User: How can a nanobody grip a helical surface where greasy methionine, leucine and alanine side chains lie beside acidic ones? The target is a bacterial acyl carrier protein.

Target: MEKKEIESRIKKVVAHVLKLDEEEITQDANFIFDLGADSMQSMLLIAAFEEEFDIEMDVEKAQEVQTIGGAVDFIAEYL

Starting nanobody: EVQLVESGGGVVQPGRSLRLSCAASGFRADLYGIHWVRQAPGKGLEWIGNIIIGNILNYNPSLKSLVTISRDDSTNTLYLQMNSLRAEDTAIYYCARSRGIEDQFSTDIDGLGSWGKGTLVTVSS

Co-folded model of the target and the binder:
């Protein structure tokens, strides 16, 4: 799967879970400081990504991912 | 297709225990909030409790001492253990899934998505 497609699907998931406009989500956006995710929402995002891509992520490592671009790279390693 | 199928209901004597099962298919039950709800004859829906991501358990305070919720991820199945059953515990017992992954912290019954058909528990002497 191309990273451009991964990025598009990640942005849709993030927009849905955090109730944001997809156009507001950039690759360098920080989940906490730019997108406003709290610790609970971060766990919900991880669960939503696992469902979207049909993968099982290392939750501890996933929680260290800070940006949309970082999430694209992280998820790409599972695909 | 998202499905939840309850089983384990039946007729039991007061004071006995019963374990109900909720077999989930079409989704990973460990990613959602799964709730147990019951409806006694002629009464409204009563929320019993749920299990959410991270194996966090929440219970209706009035039922907390009588019930235990658990999940077996290997079989995608939820359980409701009920102890010291009384006549007033006679009800149809349902399991239901949160509408979305993002909704699983809500305990509002009106906000639940997929429901099972229920399993009847009758507590009678």
């Amino acid at each position: 799967m191309e990273k451009k497609e991964i990025e598009s699907r990640i942005k849709k998931v993030v927009a849905h879970v955090l109730k944001l406009d997809e156009e507001e989500i950039t690759q360098d956006a920080n989940f906490i400081f730019d997108l406003g995710a709290d610790s609970m929402q971060s766990m919900l995002l991880i669960a939503a990504f696992e469902e979207e891509f049909d993968i099982e992520m290392d939750v501890e490592k996933a929680q260290e991912v800070q940006t949309i671009g970082g999430a694209v790279d992280f998820i790409a390693e599972y695909l | 297709e998202v499905q939840l199928v309850e089983s384990g209901g039946g007729v039991v004597q007061p004071g006995r225990s019963l374990r109900l099962s909720c077999a989930a298919s079409g989704f990973r039950a460990d990613l959602y909030g799964i709730h147990w709800v019951r409806q006694a004859p002629g009464k409204g829906l009563e929320w019993i409790g749920n299990i959410i991501i991270g194996n966090i358990l929440n219970y209706n305070p009035s039922l907390k001492s009588l019930v235990t919720i658990s999940r077996d991820d290997s079989t995608n199945t939820l359980y409701l253990q009920m102890n010291s059953l009384r006549a007033e515990d006679t009800a149809i017992y349902y399991c239901a899934r949160s509408r979305g992954i993002e909704d699983q912290f809500s305990t509002d019954i009106d906000g639940l998505g997929s429901w099972g058909k229920g399993t009847l528990v009758t507590v009678s002497s």

Model: It has to cover the nonpolar surface without stranding charges away from water. All structures and binding effects here are computed, not measured. Each step edits the template, the best design so far, and numbering is sequential rather than by an antibody scheme.

User: If we swap in A29S, I101V and Q104A, does the binder hold on differently?

Model: Yes, it is predicted to lose much of its hold. In the template's CDR3, Ile101 lies against target Leu44, Ala47, Ala48 and Glu51, and Gln104 against Leu44, while CDR1's Ala29 has no steady contact. The variant has no reliable pose, and this step cannot separate the edits.

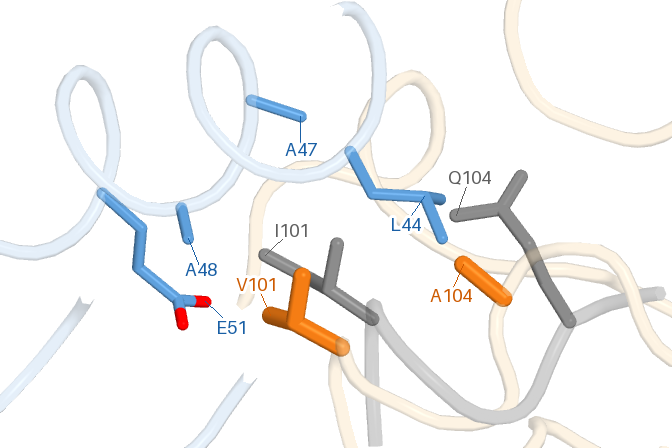
I101V and Q104A overlaid on the template's pose by target Leu44, Ala47, Ala48 and Glu51, with old side chains gray, new ones orange and target residues blue. Each close-up shows one of several predicted models, with close polar atoms joined by dashes; only those that persist from model to model count as bonds in the text.

User: How does Y32R affect recognition of the target?

Model: Predicted recognition suffers badly. CDR1's Tyr32 rests on target Glu51 and hydrogen-bonds to it. Arginine offers a complementary charge yet gives no dependable placement, suggesting that the ring's fit matters.

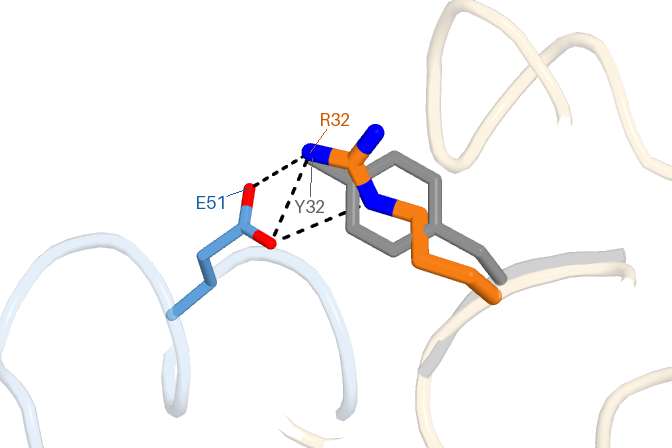
Y32R beside target Glu51.

User: Would A29S alone outcompete the template?

Model: No, it is expected to lose heavily, with no settled pose. Binder Ala29 has no steady target partner, so contacts don't explain this. The edit could by itself account for the first step's loss.

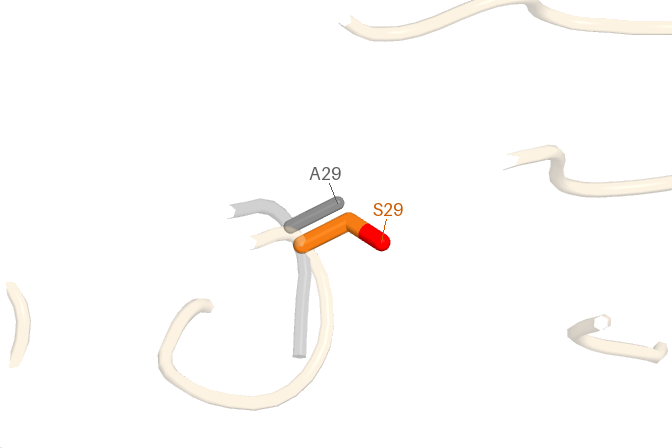
A29S, with no target residue close enough to draw.

User: Consider I52H. Does it raise, lower or preserve binding?

Model: It sharply lowers predicted binding and leaves the pose uncertain. CDR2's Ile52 makes no consistent target contact, so the cause may lie in loop shape.

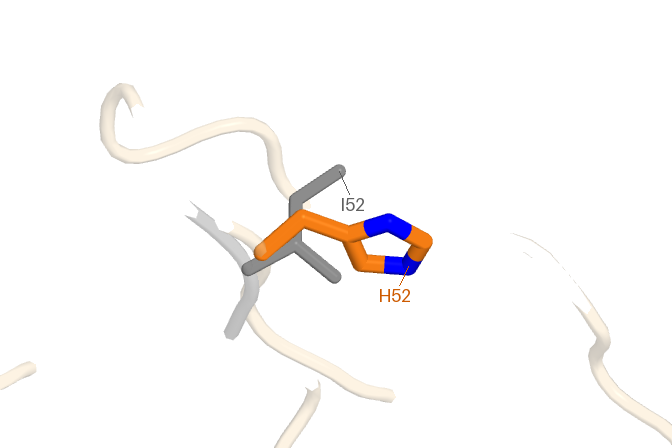
I52H, with no target residue near enough to show.

User: Would L31F hurt how the binder sticks?

Model: Yes, it's predicted to hurt. CDR1's Leu31 sits against target Ala47 and Glu51, whereas phenylalanine meets Ala47 and Glu50. Binder Arg28 loses its salt bridge to target Glu50 and its hydrogen bond to the target's Ile55 backbone, perhaps crowded out by the ring.

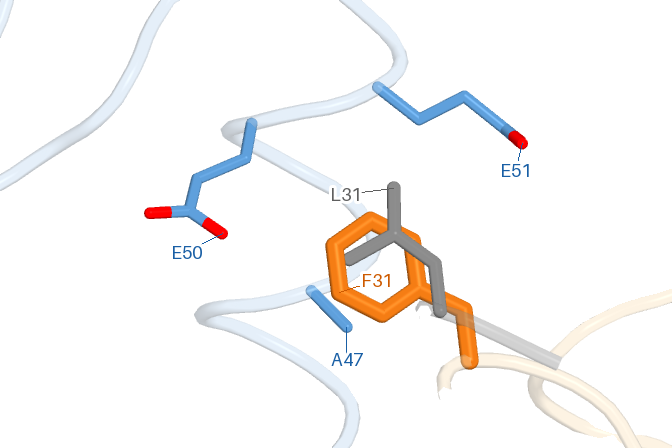
L31F beside target Ala47, Glu50 and Glu51.

User: With R28Y, I101N and F105Y swapped in, does the hold change?

Model: Yes, the modelled hold weakens greatly, and no clear pose emerges. The binder gives up Arg28's charge, turns position 101 polar and adds a hydroxyl where Phe105 meets target Met40 and Leu44. Any of these could be responsible.

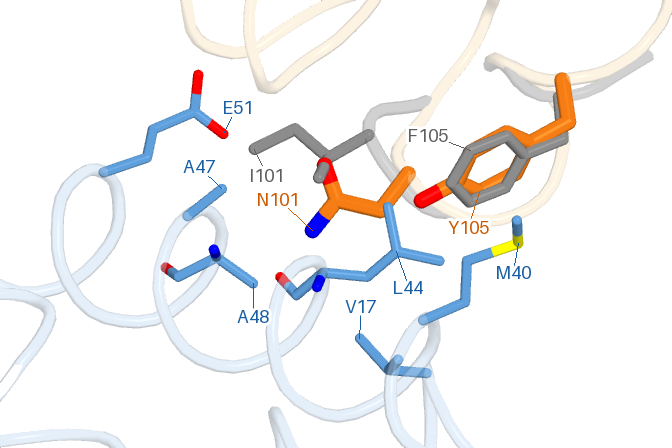
I101N and F105Y overlaid on the template's pose by target Met40, Leu44, Ala47 and Ala48.

User: What does Y32Q do to recognition?

Model: Recognition is predicted to suffer severely, with no convincing placement. Glutamine could in principle hydrogen-bond to target Glu51, but like arginine it lacks tyrosine's flat ring, which seems to be needed too.

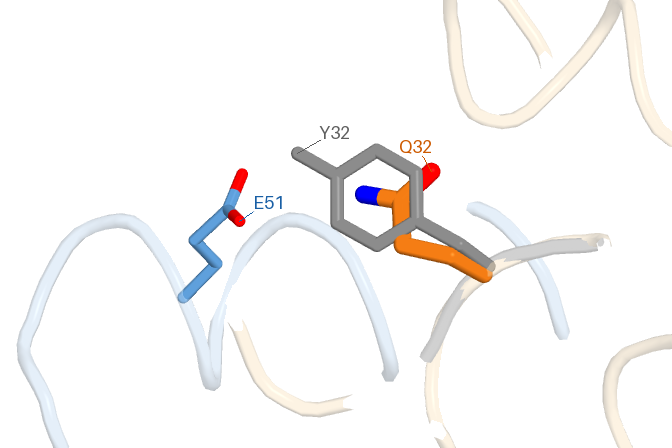
Y32Q overlaid on the template's pose by target Glu51.

User: Would F105I outcompete the template?

Model: Yes, it is expected to win, and F105I joins the template. CDR3's Phe105 touches target Met40 and Leu44, while isoleucine keeps only Met40. A smaller aliphatic group may fit more easily, though the contacts alone don't explain the gain.

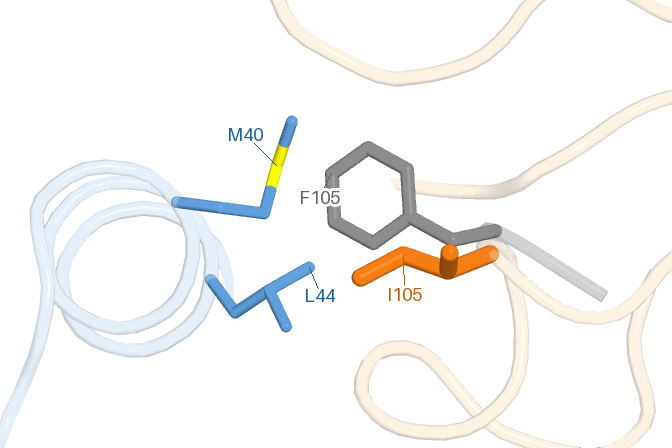
F105I beside target Met40 and Leu44.

User: Consider L31K. Is binding raised, lowered or preserved?

Model: Predicted binding falls steeply, and the pose becomes unreliable. Binder Leu31 covers target Ala47 and Glu51. Despite the nearby acids, lysine probably substitutes poorly for that compact nonpolar contact.

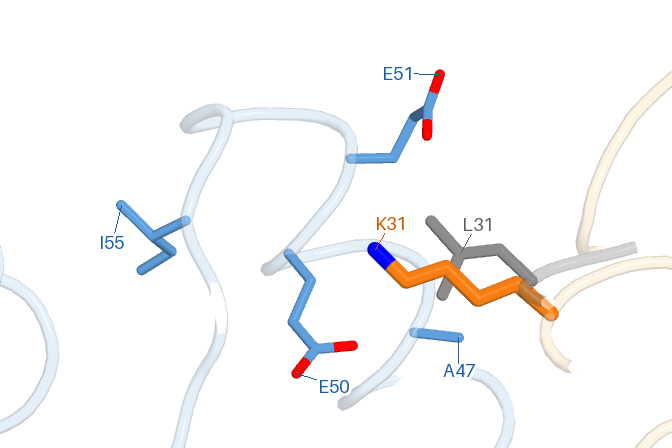
L31K beside target Ala47, Glu50, Glu51 and Ile55.

User: Would Q104F hurt the binder's grip?

Model: Yes, it's predicted to hurt a lot. Binder Gln104 leans on target Leu44, and phenylalanine yields no trustworthy pose. A rigid ring may be too bulky here, even beside a greasy partner.

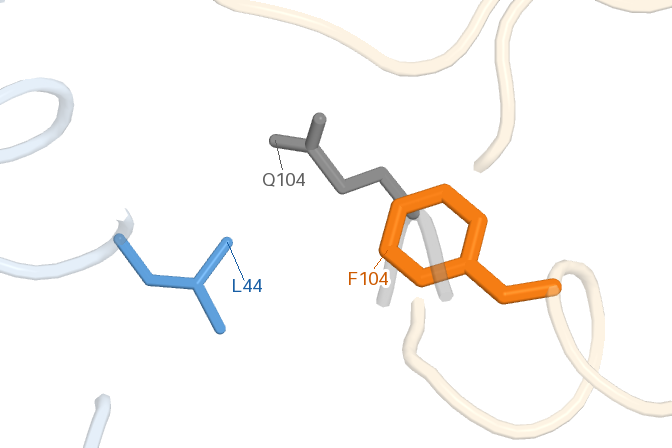
Q104F overlaid on the template's pose by target Leu44.

User: If we swap in E102S, does it hold on differently?

Model: Yes, its computed hold loosens. CDR3's Glu102 hydrogen-bonds to target His16 and touches both His16 and Val17. Serine keeps only Val17, apparently too short to reach the histidine.

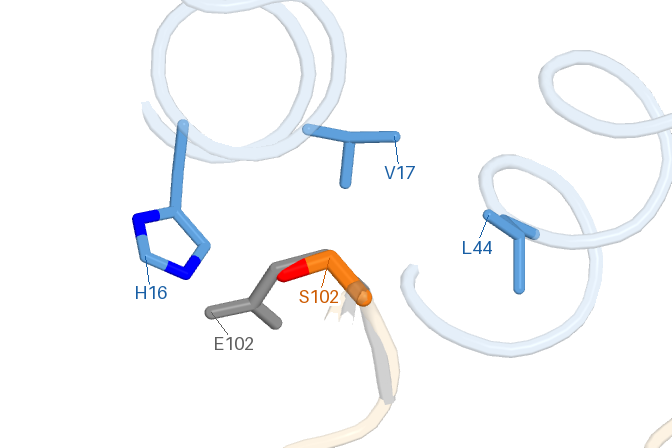
E102S beside target His16, Val17 and Leu44.

User: How do R28Y, I52F and I53F together affect recognition?

Model: Modelled recognition suffers greatly, leaving no credible pose. In the template, Ile52 grazes target Met40, and Ile53 rests on target Met43 and Ala47. Two rings might overcrowd CDR2, or losing binder Arg28's polar bonds might be enough.

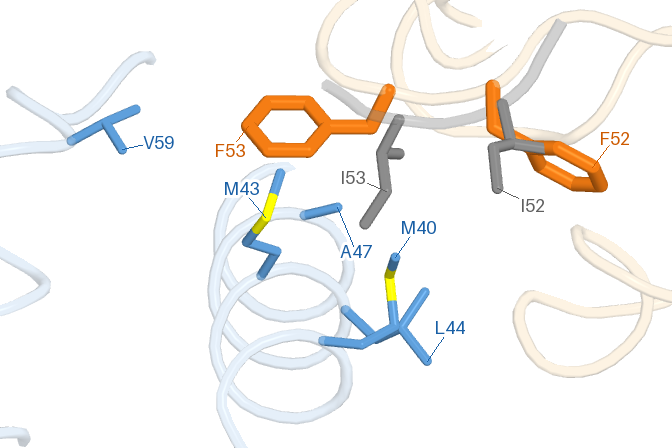
I52F and I53F overlaid on the template's pose by target Met40, Met43, Leu44 and Ala47.

User: Would D30R outcompete the template?

Model: Yes, it is predicted to, and D30R is carried forward. CDR1's Asp30 has no steady partner, whereas arginine forms a salt bridge with target Glu50. Binder Arg28 trades its own bridge to Glu50 for a hydrogen bond to that residue's backbone, and binder Leu31 gains contact with Glu50. Reversing the charge plausibly suits this acidic edge.

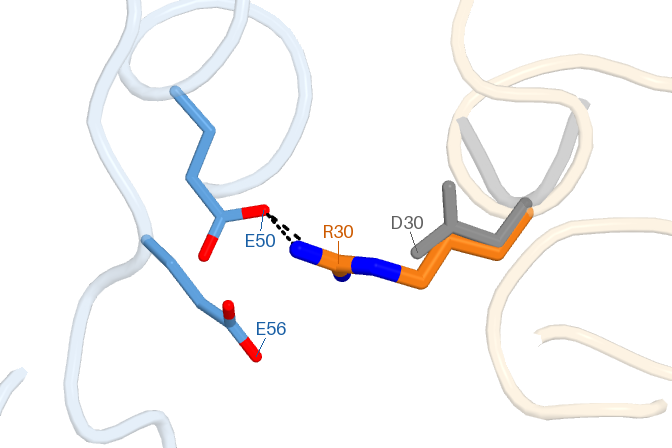
D30R beside target Glu50 and Glu56.

User: Consider R28K, L31I and G54D. Do they raise, lower or preserve binding?

Model: They greatly lower predicted binding. Binder Arg28 hydrogen-bonds to the target backbone at Glu50 and Ile55, but lysine merely brushes Ile55. Binder Ile31 keeps only target Ala47, which binder Ile53 loses. The new aspartate presses on target Met43, which glycine only skims. No single edit can be blamed.

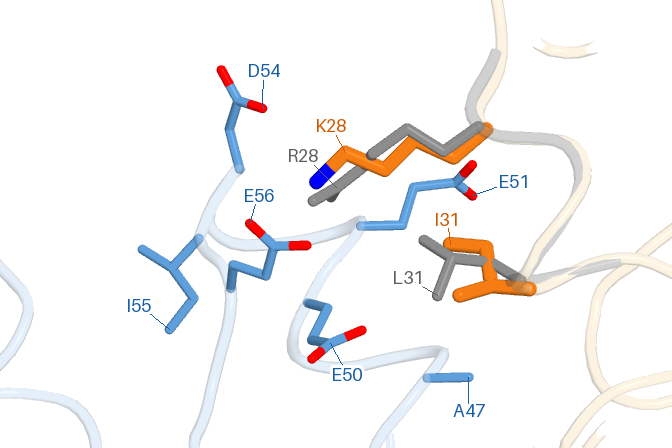
R28K and L31I beside target Ala47, Glu50, Glu51 and Ile55.

User: Would I53V, I101V and E102D hurt how it sticks?

Model: No, they're predicted to help, and all three enter the template. Binder Val53 keeps target Met43 and exchanges Ala47 for Leu44. Binder Val101 and Asp102 retain their predecessors' contacts, including the hydrogen bond to target His16, and binder Ile105 now reaches Leu44. Shorter side chains may let the surfaces settle closer, but the credit belongs to the set.

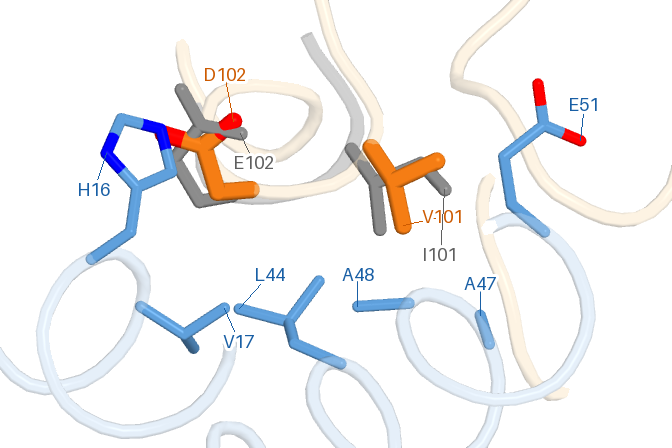
I101V and E102D beside target His16, Val17, Ala47, Ala48 and Glu51.

User: Does swapping in I52M change the hold?

Model: Yes, the predicted hold weakens. Methionine rests against target Met40, which binder Ile52 hardly reaches, and binder Ile56 also gains contact there. The added contacts don't explain the loss, though isoleucine may support the loop better.

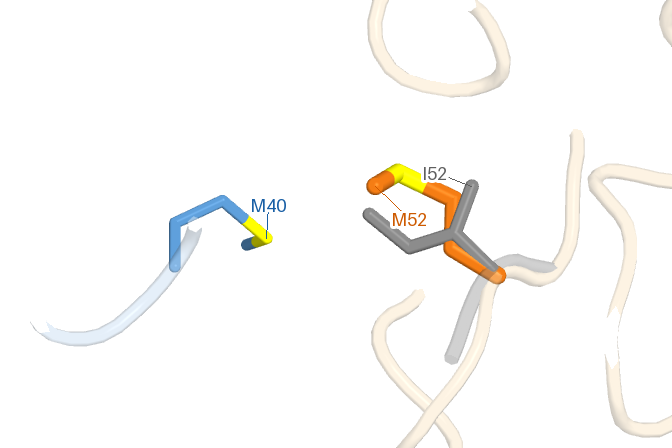
I52M beside target Met40.

User: What is the effect of V101W on recognition?

Model: Computed recognition suffers severely, with no well-defined pose. Binder Val101 fits against target Ala47, Ala48 and Glu51, where there is probably too little room for an indole.

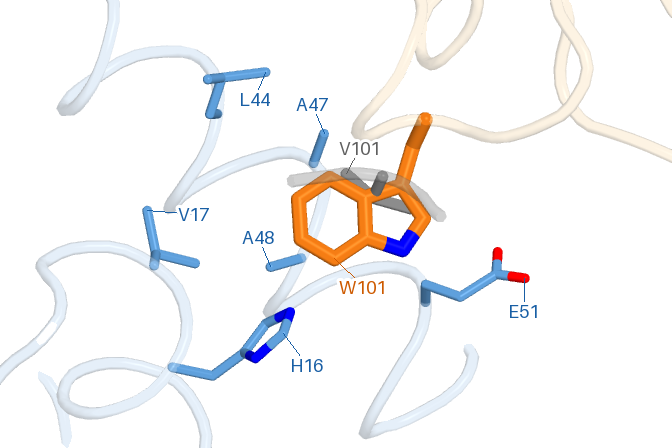
V101W beside target Leu44, Ala47, Ala48 and Glu51.

User: Which design comes out best, and what does this target want?

Model: The best carries D30R, I53V, I101V, E102D and F105I. It is predicted to bind far better than the start, with a confidently modelled interface.

Its sequence: EVQLVESGGGVVQPGRSLRLSCAASGFRARLYGIHWVRQAPGKGLEWIGNIIVGNILNYNPSLKSLVTISRDDSTNTLYLQMNSLRAEDTAIYYCARSRGVDDQISTDIDGLGSWGKGTLVTVSS

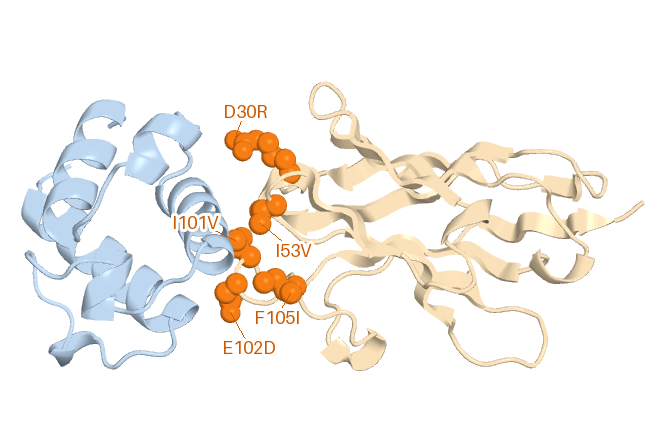
The whole final complex, with the target pale blue, the binder pale orange and side chains that differ from the start as orange spheres.

The predictions favor modest aliphatic side chains over the target's nonpolar helix face: binder Val53 on Met43 and Leu44, Val101 on Ala47 and Ala48, and Ile105 on Met40 and Leu44, with Gln104 alongside.

At the target's acidic edge, they favor two binder arginines. Arg30 pairs with target Glu50, while Arg28 bonds to the target backbone and, in this design, bridges to target Glu51 and Asp54. Beside them, binder Leu31 supplies nonpolar packing and Tyr32 a ring that hydrogen-bonds to Glu51. Binder position 102 does best with a carboxylate that reaches target His16.

They disfavor aromatic bulk at binder positions 31, 101 and 104, and trading Leu31 or Tyr32 for a flexible polar or charged side chain. They also favor keeping binder Ala29 and Ile52, which seem to matter despite having little or no contact with the target.